The target is an exonuclease domain-containing protein from Photobacterium.

Target sequence: MKPISLENAVILDTETTGLDSNAEIVEISVIEAATGNVLLDTLVTPVQLIPAEAIAIHGITNRQVSGSPIFPKVFKQLLEIVKGRNVLIYNAAYDMRLISQSMKRYGIDVFPFNTQCVMEWYAEFYDEWNDYHDNYKWQSLTNAARQQGIDISDLKAHRALADCEITRRVVMAVNQQLEAQL

Starting nanobody, numbered sequentially rather than by an antibody scheme: QVQLQESGGGLVQPGSSLRLSCAASGFTFSSYGMHWVRQAPGKGPEWVSSIHLLGNRTNYATSVKGRFSISRDNPSKTLYLQMNSLRPEDSAVYYCARRNRSVSVSSGLEGLYRGQGTQVTVSS

Folding the sequences together gives this model.
């Protein structure tokens, strides 16, 4: 397994109204992978109200999003940021599904992102096997940080920007271990 | 091309020990976690053990824990399985395996490349 290159790469994370096929994005954050510099950090006004269950997880309220840009405006900014770059996402299938759902809601044509799933890459690296399911165990971002000894006390988990930086620190920690084998 | 060649199987009595070896070639051995998988006649494949690419973590199926020991030697590109206190239910073809990176990590045993296997038979 190879280190993930941080050159010409960004890290993306989202918060949403829920998990189902009607869920909408309410927060998008993007950081530069090599530096941690913030490239995008915005709330997104959804069409539907944010359910109390989602608010309990990420703390984003309906009042907080009411003055925020709508998804089509944010998506234009996102496209310019990710153009020609590798987009690192912790559980890429989830966030890309939610982006696609929001695109469909506004009639936006599909645009291919060049993505890499950090969660899949980390599951192979950590190599915890579940013999009842005969498969690699997925590791949550929080578990990955703890397993790599990463101090996240300066960050508020379950917000997109903090989760981007946690993902960056996990990638750097694993890369350091893989490179030390050379 | 990826090659995994198992050896060290045989016919032994219950309570005996065997040491299986797997010679790896055609890929960067130290970049992969390695597995042992076994398959008895008329049964599906069963995961036995794995070892981390760094060699610092091992996992075992409940059925073999405490009796089997997995190890690796990255310079010689060799994987080992030490099998102690063998039982008739350990009889199977034993396969050395690594992840097939052409498929998702969620593919389970179907996502592992296996060698040709070595037969272990434990018979009274």

All structures, and all verdicts on whether a substitution helps, harms or maintains binding, are computed rather than measured.

What happens when the binder takes S to D at position 31 in CDR1 and R to N at position 101 in CDR3? This mutant ranks worse than the starting design, which remains the reference, the best design so far. Both original residues touch target M1, S31 with a backbone hydrogen bond, and R101 forms a salt bridge with target E124. The mutant cannot be placed reliably, and neither substitution can be blamed alone.

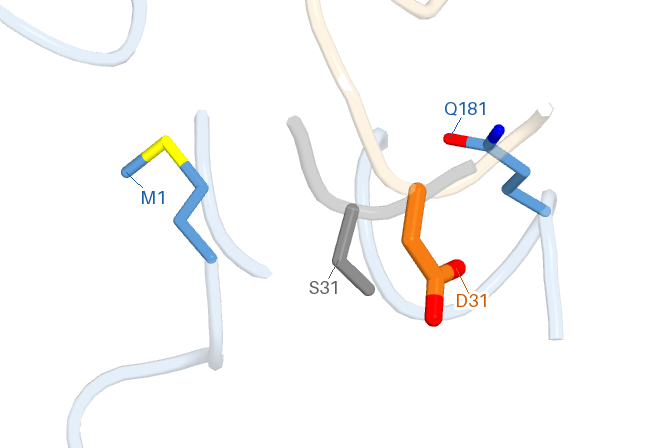
S to D at position 31 near target M1 and Q181, with the old side chain gray, the new one orange and target residues blue. In every panel, a dashed line is a polar contact in that particular model; the text goes by what most predictions agree on, which may be fewer bonds.

What does L to F at position 112 in CDR3 do? The ranking is about the same, so leucine stays. L112 rests against target W129, and the larger phenylalanine also reaches target Y136. Binder L109 gains contact with W129, but binder H35 loses its hydrogen bond to Y136, so gains and losses may cancel.

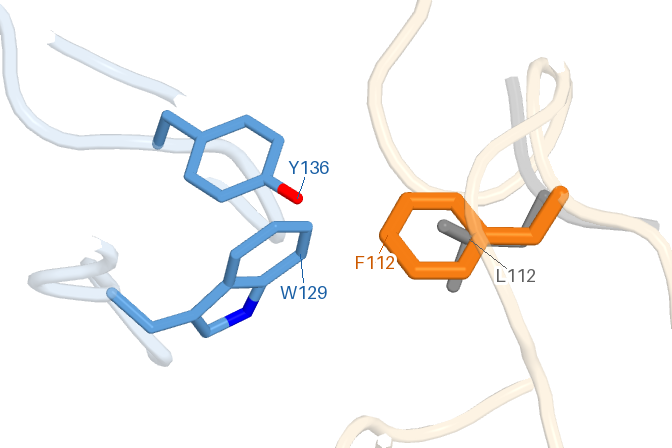
L to F at position 112, beside target W129 and Y136.

How does L to D at position 109 in CDR3 fare? It gives a poorer predicted binder and is dropped. L109 lies against target D134, and their backbones share a hydrogen bond. The mutant has no dependable placement, but aspartate would plausibly bring two negative charges together.

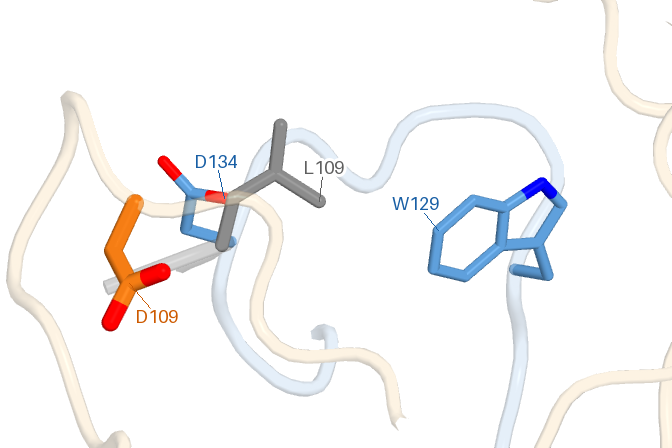
L to D at position 109, with target W129 and D134.

And next door, G to Y at position 108? This mutant ranks worse than the reference. G108 only grazes target W129, D134 and N135, while the tyrosine's contacts are uncertain. A large ring may not fit beside this target loop, or CDR3 may need glycine's backbone freedom.

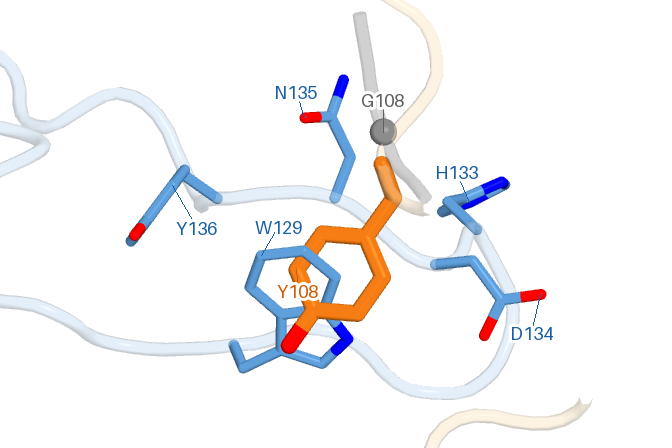
G to Y at position 108, overlaid on the reference pose near target W129, H133, D134, N135 and Y136.

What about H to Y at position 52 in CDR2? The result is a poorer predicted binder, and the reference stands. H52 sits against target F125 and Y126 and hydrogen-bonds to the backbone of F125. No trustworthy arrangement emerges with tyrosine, which may be too long for this spot.

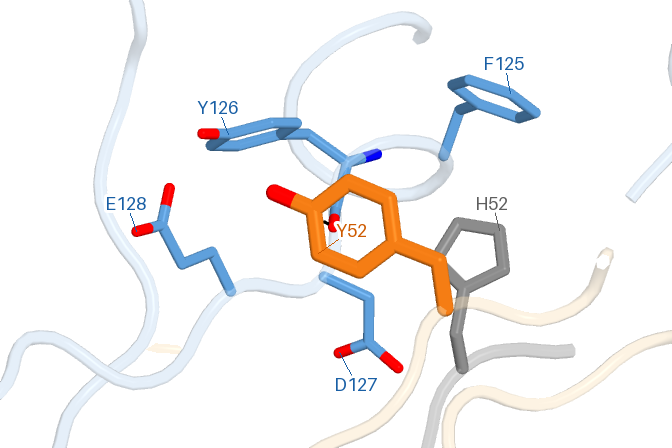
H to Y at position 52, with target F125, Y126, D127 and E128.

What if H to N at position 52 is paired with S to N at position 30 in CDR1? The pair ranks better and becomes the reference. Position 30 brushes target Q181 before and after. N52 trades histidine's contacts for target D127, touching it and hydrogen-bonding to it through the binder's backbone. Elsewhere, binder N59 gains contact with target W129, while binder V105 loses target W138. A compact polar residue may suit position 52, though neither substitution is tested alone.

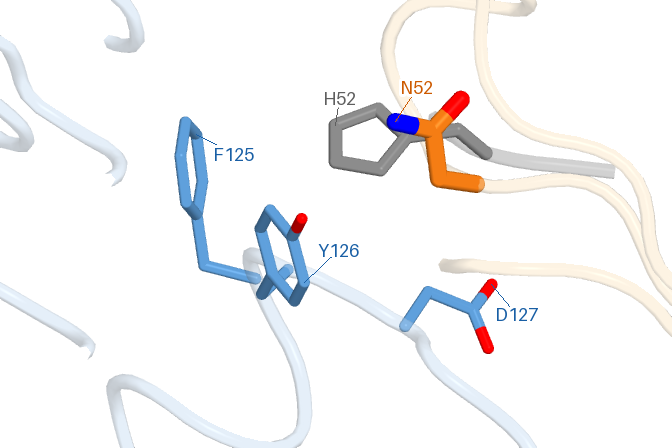
H to N at position 52, with target F125, Y126 and D127.

How does the binder respond to R to W at position 57 in CDR2, together with L to H at position 109? It ranks far worse, and neither is kept. R57 lies along target Y126 and hydrogen-bonds to both its backbone and its side chain, while L109 touches target D134. The mutant's binding mode is unresolved. Tryptophan probably cannot reproduce arginine's bonds, but losing the leucine could matter too.

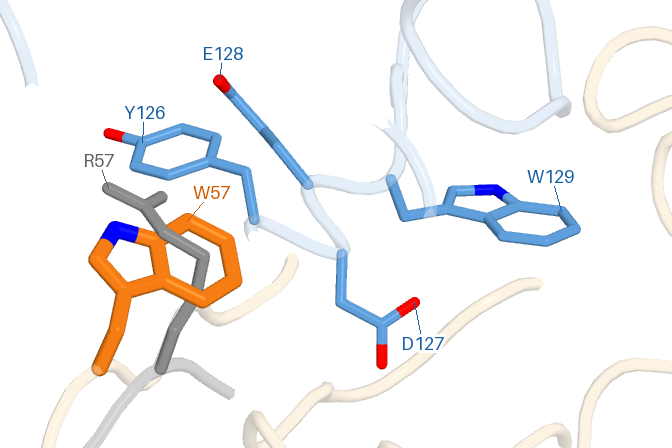
R to W at position 57, with target Y126, D127, E128 and W129.

What comes of S to M at position 106 in CDR3? This is a better predicted binder, and M106 is carried forward. Serine only skims target N135 and W138. Methionine settles against both, as well as target Y136, and its backbone hydrogen-bonds to N135. Its long, flexible, nonpolar side chain probably covers aromatic surface that serine cannot reach. Binder N59 and T62 also gain hydrogen bonds with target W129 and D131, respectively, although binder S31 loses its packing against target M1.

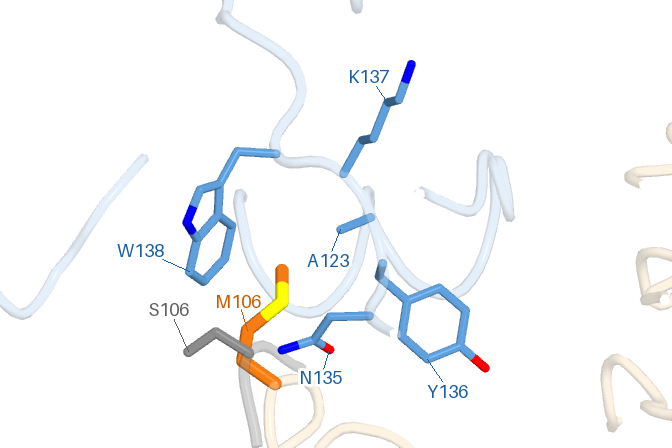
S to M at position 106, with target A123, N135, Y136, K137 and W138.

Where do H to L at position 35 in CDR1 and L to N at position 53 in CDR2 lead? They make a far poorer predicted binder, so the reference holds. H35 touches target W129 and hydrogen-bonds to target Y136, and L53 nestles against target M1 and L178. The new contacts cannot be assigned. Leucine's side chain cannot form histidine's bond, and asparagine is ill suited to a nonpolar patch, so either could be responsible.

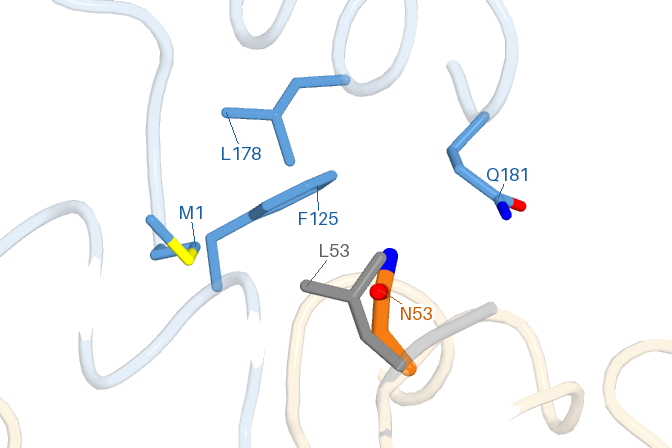
L to N at position 53, overlaid on the reference pose near target M1, F125, L178 and Q181.

What is the effect of G to D at position 33 in CDR1? The mutant ranks far worse and is set aside. G33 makes only glancing contact with target D127. There is no reliable model of the mutant complex, but aspartate would add bulk and negative charge beside an acidic residue, suggesting crowding, repulsion or both.

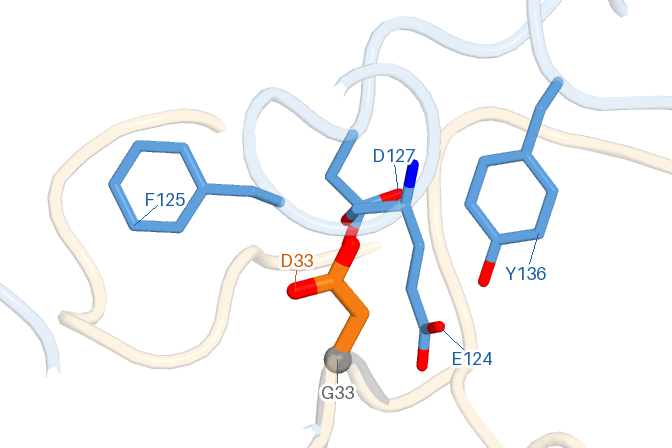
G to D at position 33, overlaid on the reference pose near target E124, F125, D127 and Y136.

How about E to A at position 110 in CDR3? It ranks better, and A110 joins the reference. Neither residue has a lasting contact with the target, and the gain seen elsewhere is a hydrogen bond from binder S31 to the backbone of target M1. The local contacts do not explain the result, though shedding a negative charge might help against this acidic site.

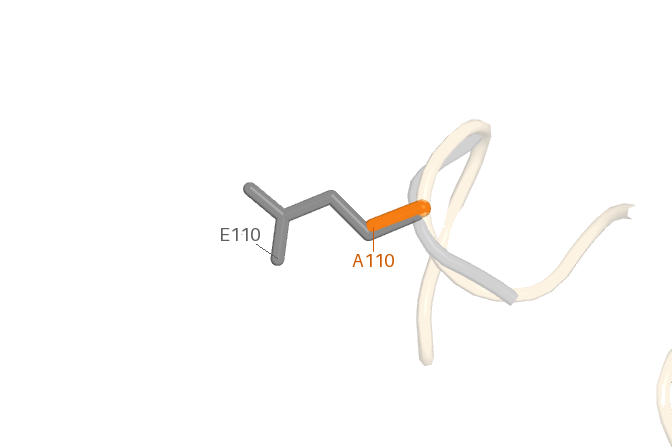
E to A at position 110, with no target residue near enough to draw.

What follows from R to K at position 101 plus G to H at position 108? This mutant is a far poorer predicted binder and is discarded. In the reference, R101 meets target M1 and E124, and the backbone of G108 now hydrogen-bonds to target N135. Where the mutant sits is unclear. Lysine keeps the positive charge, so suspicion falls on histidine, in line with the earlier tyrosine at 108, but the pair cannot prove it.

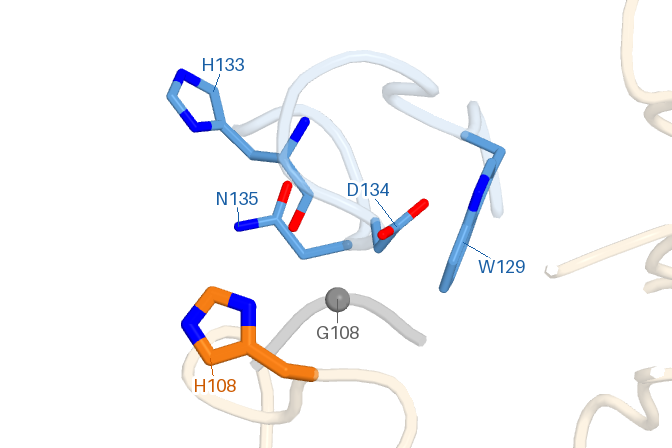
G to H at position 108, with target W129, H133, D134 and N135.

What do V to L at position 103 and S to A at position 107 do in CDR3? The mutant ranks roughly level with the reference, which is retained. Position 103 has no persistent target contact with either side chain, and position 107 stays at the fringe of target N135. Both seem to tolerate these conservative substitutions.

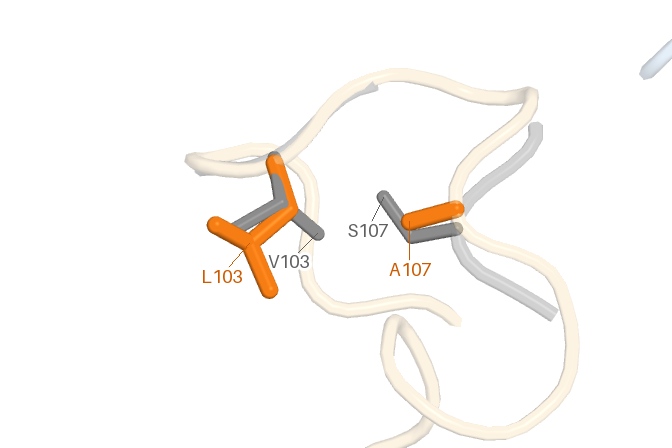
S to A at position 107 and V to L at position 103, with no target residue near enough to draw.

How does L to K at position 109 compare? It ranks far worse, so leucine remains. L109 leans on target D134, and although lysine could in principle pair with that acid, no convincing complex is predicted. Since aspartate also ranks worse here, leucine's shape or nonpolar character probably matters more than charge matching.

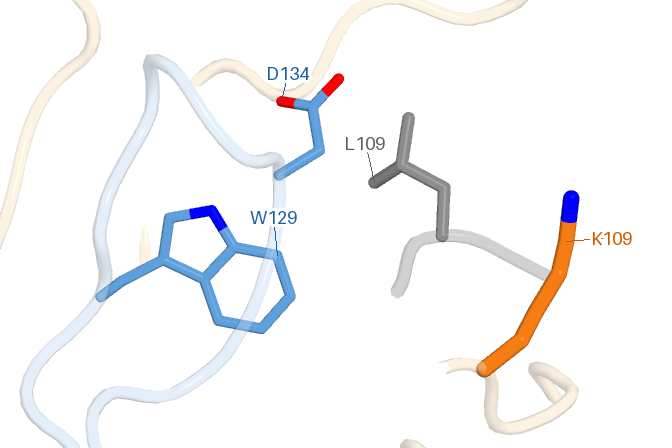
L to K at position 109, overlaid on the reference pose near target W129 and D134.

What happens with R to E at position 101? The ranking is essentially unchanged, and the reference keeps arginine. Glutamate gives up the salt bridge to target E124 and only grazes target M1. Binder H35, N52 and N59 gain contacts with target Y136, D127 and E128, respectively, while binder S31, R99 and M106 lose contacts with target M1, Y136 and N135. The salt bridge appears dispensable, or is offset by these shifts, so its loss is a doubtful explanation for the first mutant's result.

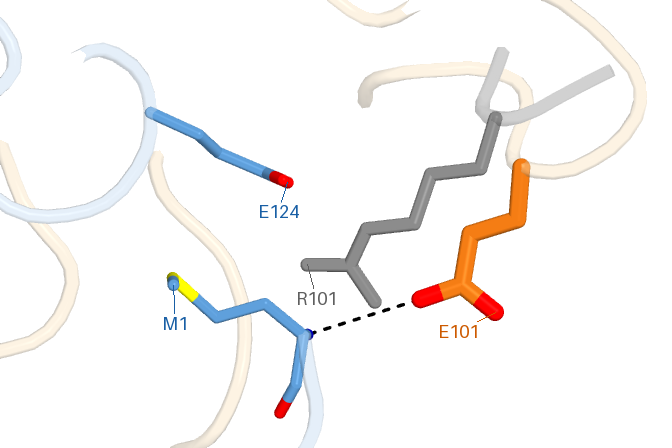
R to E at position 101, with target M1 and E124.

The best design overall carries S to N at position 30, H to N at position 52, S to M at position 106 and E to A at position 110. It ranks far better than the start, and its interface is predicted with confidence. In this model, binder N30 hydrogen-bonds to the backbone of target Q181.

Final sequence: QVQLQESGGGLVQPGSSLRLSCAASGFTFNSYGMHWVRQAPGKGPEWVSSINLLGNRTNYATSVKGRFSISRDNPSKTLYLQMNSLRPEDSAVYYCARRNRSVSVMSGLAGLYRGQGTQVTVSS

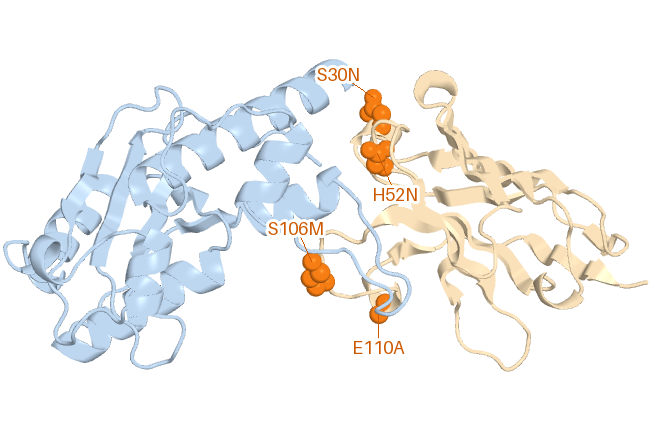
The whole final complex, with the target pale blue, the binder pale orange and side chains that differ from the start as orange spheres.

The predictions favor a binder that covers the target's aromatic residues while hydrogen-bonding to the acidic loop among them. In the binder's CDR3, that means nonpolar V105 and M106 against target Y136 and W138, glycine at 108 beside target N135, and leucine at 109 against target D134. Binder R99 and R101 both pair with target E124, although R99 is untested and position 101 tolerates a charge reversal. Alanine is preferred to glutamate at 110.

Elsewhere in the binder, the favored design has compact, polar N52 at target D127, hydrogen bonds from H35 and R57 to target Y136 and Y126, and nonpolar L53 on target M1 and L178. Support for these choices comes from paired substitutions. Binder W47, L54, N59 and T62 add contacts but are never varied. The predictions argue against bulky rings at 108, tyrosine at 52, aspartate at 33 and either charge at 109. They also suggest caution with glycines at the interface, which can matter even when they hardly touch the target.